# Minibinder mutations against the Ruminococcus ThsB TIR-like domain

The target is the Thoeris protein ThsB TIR-like domain-containing protein from Ruminococcus.

Target sequence: MYSYPTYDIYICHSGIYSENYRKLIKLFNSGKGFCYRCHSDEAALPSMKKARGNFTEMYKKMQRNINASDCIILLLDKSFMKNDRIRFEADYAAAAGKPIIVVNTDGSEMPEELHCAAEVNFSAEEIFCAVRQHCRSK

Starting binder sequence: DRRRRKERRLEAAEERLERMLRAAASSLSPEAVRMIRRGFAYFRREFLEADGDDDEDEEEASNIVQYLRELIREAQ

The two are predicted to dock like this:
């Protein structure tokens, strides 16, 4: 019996949108025939303010997680230009050749610096379609 | 005070970054330079907000520089 393809996904999100991150995970978990592995666990995203002596290790872990992913989901809101972590993650993912799917959560204007494979609204149909089209499972 | 010492360490780290970028200028794309500079902006924010003592701050500032050196090497 064949298994479903498993999408390896890294999710870029800002702190105040833990709600949007959780909504996305709930959406993924409700998808019929949608198998995924999330490489950015919110519980494992450290408060880097508490990561004593571990900055390099944390950044290398972030790099490994992005490198292991088939595509990147970036949750865009108006705080993007002030979020140095997400902007770095996006630049790194693009340099690593990972397709970026931007989920526009609040109608924000698309930043000029984002080079994405798709921009979608926060809707199940659009998100699943973009993932199936751009997140190439092996 | 500790805040001022952290800022001095970041200034030193930024000076080292600029020297490394200048030395690698012919081998780095503008996009790579932007990524590396954005990485430093993120590391600076995290460093200024981090708890710890002066020994930990010194170690972390050195780690930031080392990581940026690795990023530059990979981008060449």
């Amino acid at each position: 019996m064949y298994s479903y393809p498993t999408y390896d996904i890294y999710i870029c999100h800002s702190g105040i949108y833990s709600e949007n991150y959780r909504k996305l995970i709930k959406l993924f978990n409700s998808g019929k025939g949608f198998c995924y592995r999330c490489h950015s666990d919110e519980a494992a995203l450290p408060s880097m303010k508490k990561a004593r002596g571990n900055f390099t290790e944390m950044y290398k872990k972030m790099q490994r997680n992005i490198n292991a992913s088939d595509c990147i989901i970036l949750l865009l809101d108006k705080s993007f230009m002030k979020n140095d972590r997400i902007r770095f993650e996006a630049d790194y993912a693009a340099a690593a050749g990972k397709p970026i799917i931007v989920v526009n959560t609040d109608g924000s204007e698309m930043p000029e610096e984002l080079h994405c494979a798709a921009e979608v609204n926060f809707s199940a149909e659009e998100i699943f379609c973009a993932v199936r089209q751009h997140c190439r499972s092996k | 005070d500790r805040r001022r010492r952290k800022e001095r360490r970041l200034e030193a780290a930024e000076e080292r970054l600029e020297r490394m970028l200048r030395a690698a200028a012919s081998s780095l794309s503008p996009e790579a330079v932007r990524m590396i500079r954005r990485g430093f902006a993120y590391f600076r924010r995290e460093f200024l907000e981090a708890d710890g003592d002066d020994d930990e701050d010194e170690e972390e500032a050195s780690n930031i520089v080392q990581y940026l050196r690795e990023l530059i090497r990979e981008a060449q």

All structures and binding outcomes here are computed predictions, not assay results.

## Gly39Leu and Glu60Asp

With Gly39Leu and Glu60Asp, predicted affinity falls far below that of the starting binder, which remains the template. The binder's Gly39, in helix 2, grazes target Phe88, and its Glu60, in helix 3, rests on target Phe55. The candidate has no reliable pose. Leucine may crowd the interface, though the shorter acid could also contribute.

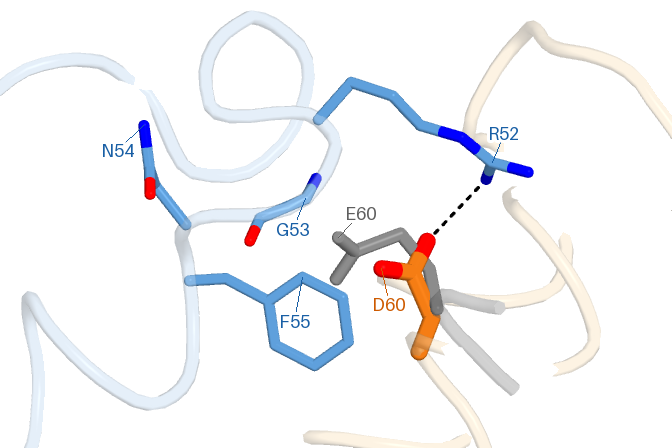
Glu60Asp near target Arg52 and Phe55, with the old side chain gray, the new one orange and target residues blue. Only one of the repeated predictions is pictured each time, with dashes for its possible hydrogen bonds; the text goes by what most predictions agree on, which may be fewer bonds.

## Tyr42Arg, Phe47Tyr, Asp51Glu and Glu56Lys

Tyr42Arg, Phe47Tyr, Asp51Glu and Glu56Lys together are expected to hurt badly, leaving no convincing complex. In the template, Tyr42 lies against target Tyr59, Asp84 and Arg85, and Glu56 forms a salt bridge with target Arg52. Both replacements could put positive charge beside a target arginine. Binder positions 47 and 51 make only marginal contact.

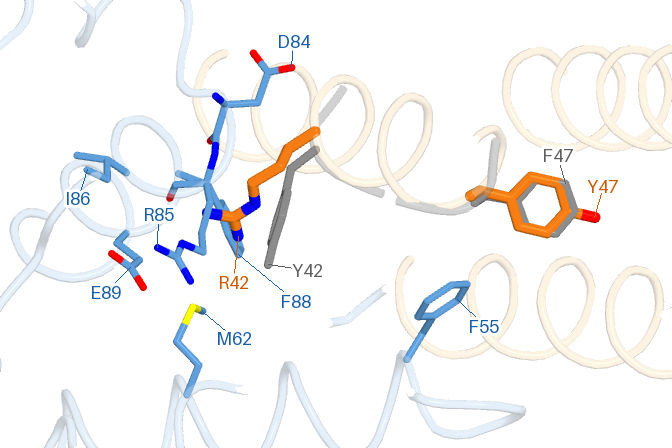
Tyr42Arg and Phe47Tyr overlaid on the template's pose, near target Phe55, Asp84 and Arg85.

## Phe43Asp, Glu58Arg, Glu60Met and Glu74Asp

The candidate carrying Phe43Asp, Glu58Arg, Glu60Met and Glu74Asp comes out far behind in the prediction, without a dependable pose. Template Phe43 and Glu60 lean on target Tyr59 and Phe55, respectively, while positions 58 and 74 have little or no contact. Burying aspartate against an aromatic ring may be costly, but no mutation is isolated.

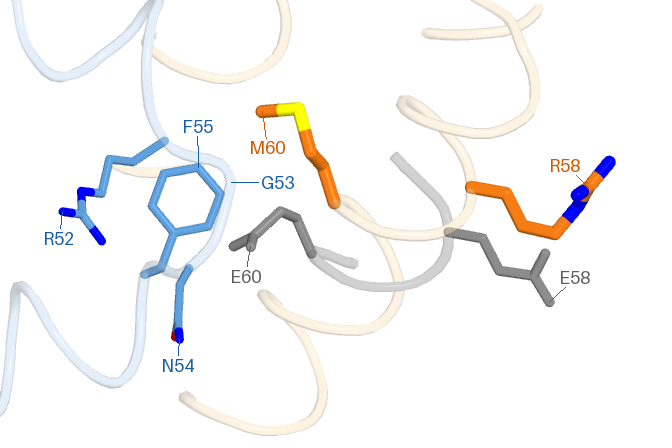
Glu60Met and Glu58Arg, with target Arg52, Gly53 and Phe55.

## Arg34Ser and Arg38Ile

Computed binding drops sharply with Arg34Ser and Arg38Ile, and the placement becomes uncertain. Both helix 2 arginines form salt bridges with target Asp91. Arg38 also pairs with target Glu113 and lies along Phe88 and Arg87, despite the latter's like charge. Neutral replacements probably leave this acidic patch without partners.

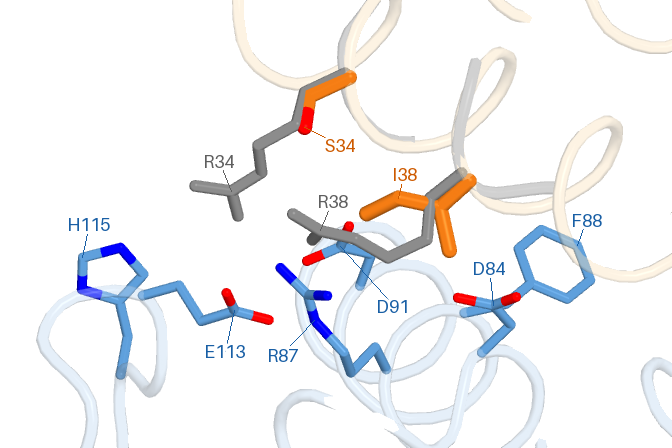
Arg38Ile and Arg34Ser overlaid on the template's pose, near target Phe88, Asp91 and Glu113.

## Glu46Ala and Asn63Asp

Glu46Ala with Asn63Asp brings a large increase in predicted affinity and becomes the template. The binder's Ala46 keeps the glutamate's contacts with target Met48 and Phe55, while position 63 goes from no steady contact to brushing target Thr56.

The backbones of binder Gly39 and Phe43 gain hydrogen bonds to target Tyr59, and binder Tyr42 reaches target Met58, although binder Glu70 loses its salt bridge to target Lys60. Helix 2 may be seating better, but neither mutation can be credited alone.

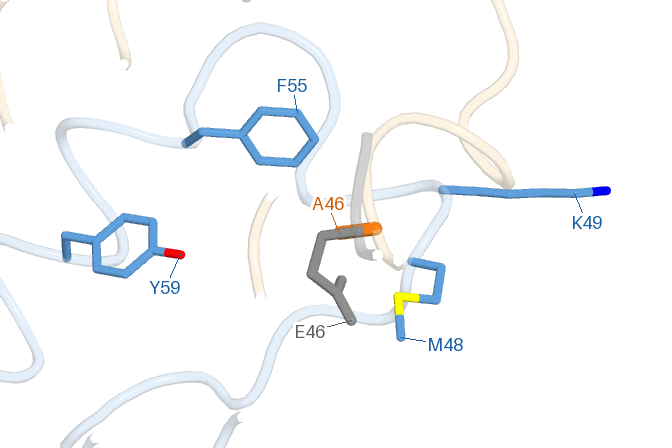
Glu46Ala beside target Met48, Phe55 and Tyr59.

## Gly39Asp, Tyr42Leu, Glu56Asp and Leu71Val

Combining Gly39Asp, Tyr42Leu, Glu56Asp and Leu71Val sends computed binding far down, with no trustworthy pose. Aspartate adds bulk where the binder backbone bonds to target Tyr59. The other mutations shrink side chains that reach target Met58 and Arg85 (Tyr42), Arg52 (Glu56) and Phe88 (Leu71). Either crowding or lost reach could be responsible.

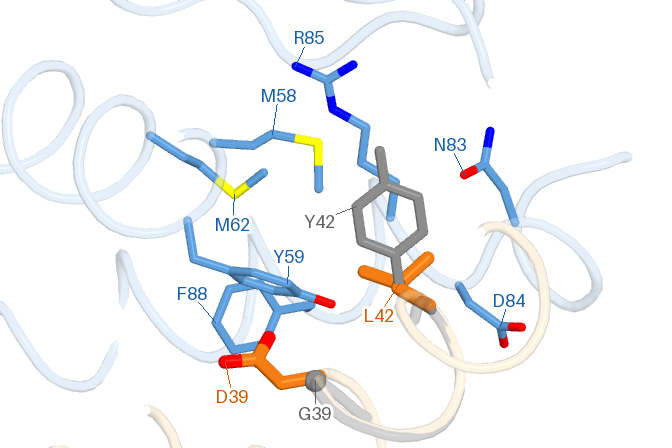
Tyr42Leu and Gly39Asp overlaid on the template's pose, near target Met58, Tyr59 and Phe88.

## Phe43Tyr, Arg45Tyr, Asp51Tyr and Tyr67Leu

Phe43Tyr, Arg45Tyr, Asp51Tyr and Tyr67Leu leave the candidate far behind in the prediction, its position unresolved. In the template, Phe43 touches target Phe55, Arg45 pairs with target Asp84, the loop residue Asp51 meets target Lys49 and Arg52, and Tyr67 hydrogen-bonds to target Gln63. Three new tyrosines may be hard to accommodate, but the cause cannot be separated out.

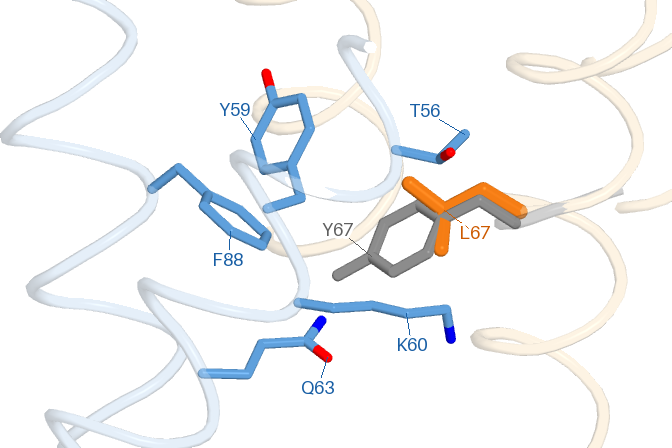
Tyr67Leu near target Thr56, Tyr59 and Gln63.

## Lys6Trp and Asp51Glu

Predicted affinity decreases with Lys6Trp and Asp51Glu. Binder position 6, in helix 1, has no steady target contact either way. Glu51 only skims target Arg52, losing aspartate's backbone hydrogen bond there and its packing on target Lys49. The binder's Glu56 salt bridge and Phe43 hydrogen bond also disappear. New contacts, including binder Glu74 with target Gln63, apparently do not compensate.

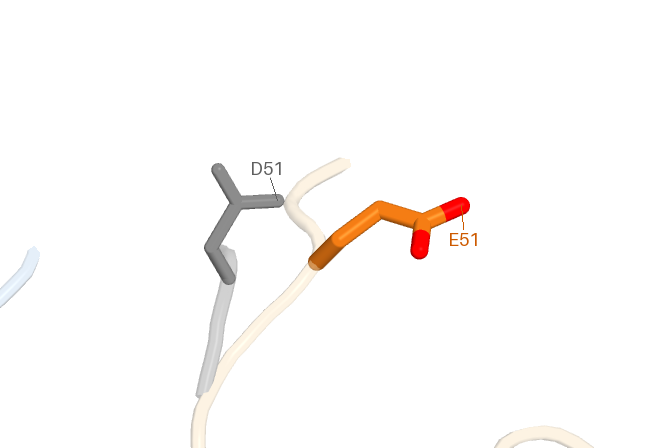
Asp51Glu, with the old binder overlaid on the new pose and no target residue close enough to draw.

## Ala46Glu and Glu60Met

Ala46Glu and Glu60Met are expected to hurt considerably. Binder position 46 keeps target Met48 but loses Phe55. Met60 touches target Met48 and Arg52, giving up glutamate's salt bridge to Arg52, hydrogen bond to the Gly53 backbone and contact with Phe55. Both binder backbone bonds to target Tyr59 vanish too, suggesting that the pair unsettles helix 2.

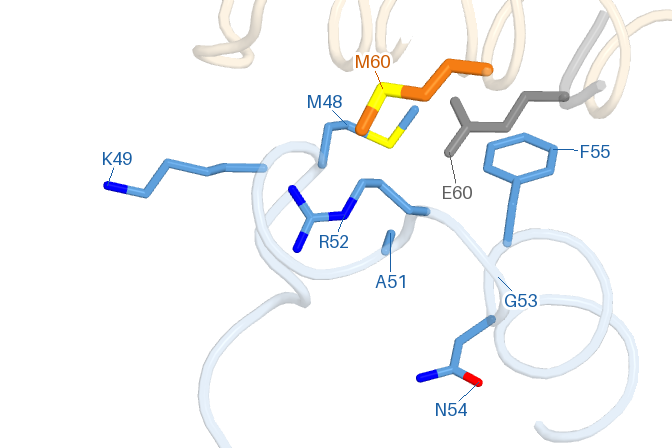
Glu60Met among target Met48, Arg52, Gly53 and Phe55.

## Ala41Ile, Tyr42Phe, Asp57Ser and Glu60Met

Computed binding is essentially unchanged by Ala41Ile, Tyr42Phe, Asp57Ser and Glu60Met, so the template stays. The binder's Ile41 sits closer against target Asp84, Phe42 keeps tyrosine's contacts and adds target Met62, and position 57 remains uninvolved. Met60 again lacks the polar bonds but retains target Phe55. The Tyr42 hydroxyl and Glu60 charge thus appear dispensable here, unless gains mask their loss.

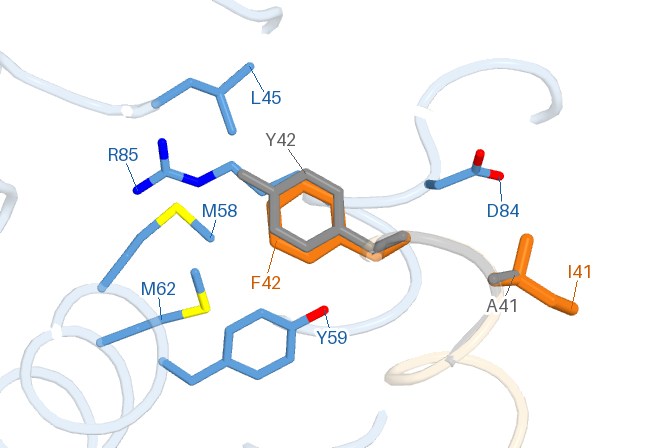
Tyr42Phe and Ala41Ile near target Met58, Met62, Asp84 and Arg85.

## Arg45Ser

Arg45Ser alone raises predicted affinity and is carried forward. This helix 2 position trades a salt bridge with target Asp84 for a hydrogen bond to the same residue. A short hydroxyl side chain may satisfy the acid at less cost than immobilizing a long, flexible arginine.

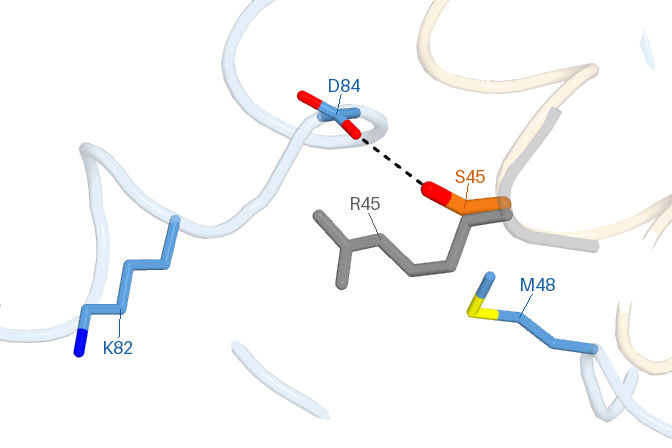
Arg45Ser with target Met48, Lys82 and Asp84.

## Arg34Lys

With Arg34Lys, computed binding goes down and the template is retained. Lysine preserves the salt bridge to target Asp91, packs against that residue and adds a hydrogen bond to the target's Glu113 backbone. Binder Arg38, however, stops packing on Asp91. Disturbing this neighbor might matter, but the contacts do not clearly explain the decline.

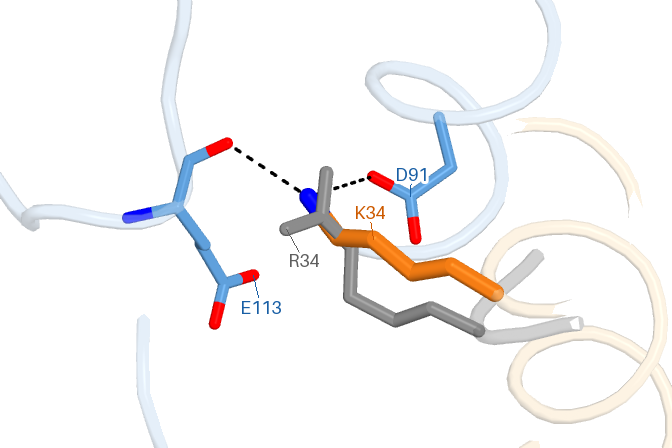
Arg34Lys beside target Asp91 and Glu113.

## Ala41Ile, Phe43Ser, Ala46Glu and Tyr67Ala

Ala41Ile, Phe43Ser, Ala46Glu and Tyr67Ala come out ahead in the prediction and together form the new template. The binder's Ser43 still touches target Phe55 and hydrogen-bonds to Tyr59, previously a bond from the binder backbone. Ala67 gives up target Gln63 but keeps Tyr59 and gains Phe55 and Thr56. Glu46 retains target Phe55, while Ile41 only grazes target Asp84.

Binder Asp63 now bonds to the target's Phe55 backbone, and binder Tyr42 trades target Tyr59 for Phe88. Removing two large rings may let the helices settle closer, though no single mutation is shown to help. Glu46 is evidently tolerated in this setting.

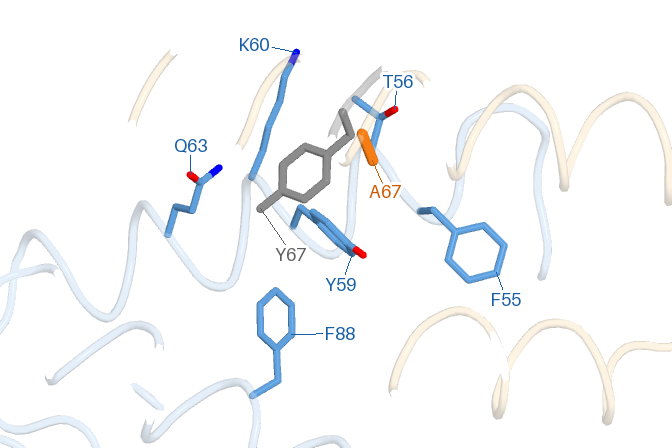
Tyr67Ala facing target Phe55, Thr56, Tyr59 and Gln63.

## Gly39Phe, Gln66Asn, Ala67Asp and Leu68Ile

Predicted affinity falls steeply with Gly39Phe, Gln66Asn, Ala67Asp and Leu68Ile, and no credible pose emerges. Template Gly39, Ala67 and Leu68 all meet target Tyr59, whereas Gln66 just brushes target Thr56. A ring at 39 and a charge at 67 plausibly disrupt this snug fit.

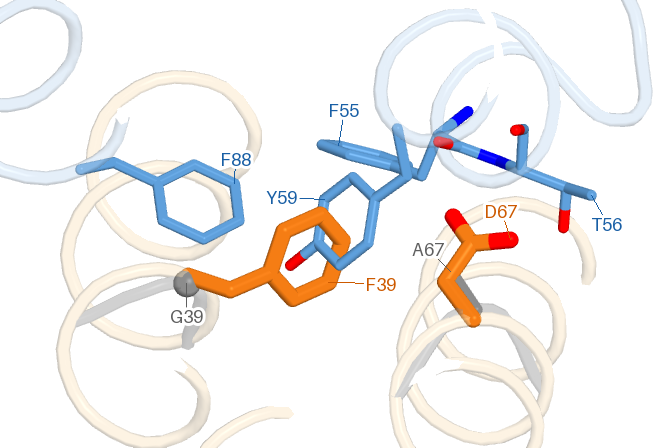
Ala67Asp and Gly39Phe overlaid on the template's pose, near target Phe55, Tyr59 and Phe88.

## Arg34Phe and Tyr42Leu

Arg34Phe plus Tyr42Leu is expected to hurt greatly, and the binder cannot be placed reliably. Template Arg34 now only skirts target Asp91 and His115, while Tyr42 spans target Asp84, Arg85 and Phe88. Losing that flat ring is the likelier cause, since phenylalanine was tolerated at 42, but the lost charge at 34 may contribute.

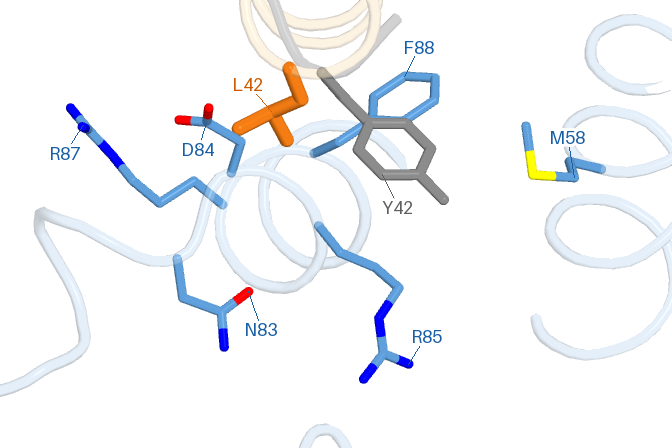
Tyr42Leu overlaid on the template's pose, near target Asp84, Arg85 and Phe88.

## Arg38Asn, Gly39Leu, Ser43Lys and Leu71Glu

Arg38Asn, Gly39Leu, Ser43Lys and Leu71Glu drive computed binding far down, leaving the pose undetermined. They remove the binder's salt bridges from position 38 to target Asp91 and Glu113, enlarge two small residues beside target Tyr59, and put a charge where Leu71 nestles among target Tyr59, Phe88 and Tyr92. Any of these could be damaging.

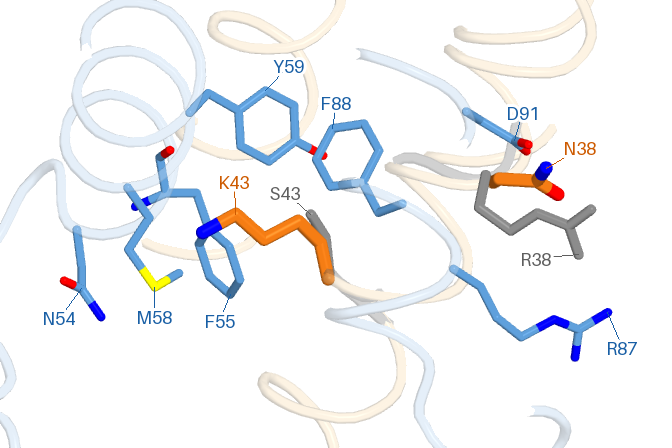
Arg38Asn and Ser43Lys overlaid on the template's pose, near target Phe55, Tyr59 and Asp91.

## The final design and what the target favors

The best design carries Ala41Ile, Phe43Ser, Arg45Ser, Asn63Asp and Tyr67Ala, with Glu46 restored. It comes out far ahead of the starting binder in the prediction, with a confidently modelled interface.

Final binder sequence: DRRRRKERRLEAAEERLERMLRAAASSLSPEAVRMIRRGFIYSRSEFLEADGDDDEDEEEASDIVQALRELIREAQ

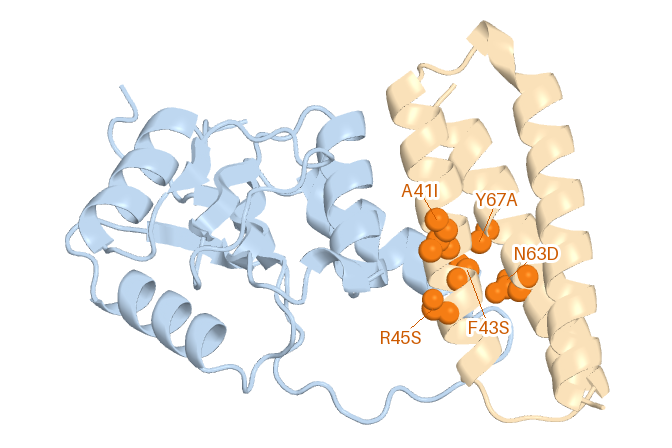
The final complex, with the target pale blue, the binder pale orange and side chains that differ from the start as orange spheres.

The predictions favor close packing of binder helices 2 and 3 around the target's Phe55, Tyr59, Phe88 and Tyr92. Binder Met35, Ile64, Leu68 and Leu71 supply hydrophobic surface, with an aromatic ring preferred at 42. Small residues fit beside target Tyr59: glycine at 39 and, as a pair, serine at 43 and alanine at 67.

For polar contacts, the predictions favor binder Arg38 against target Asp91 and Glu113, and Asp63 against target Thr56 and the Phe55 backbone. The only isolated comparisons favor serine over arginine at 45, facing target Asp84, and arginine over lysine at 34.

They argue against enlarging binder Gly39, replacing Arg38, losing the ring at 42, shrinking Leu71, or putting charges at 43, 67 or 71. Each of these warnings rests on candidates with several mutations, so the individual costs remain uncertain.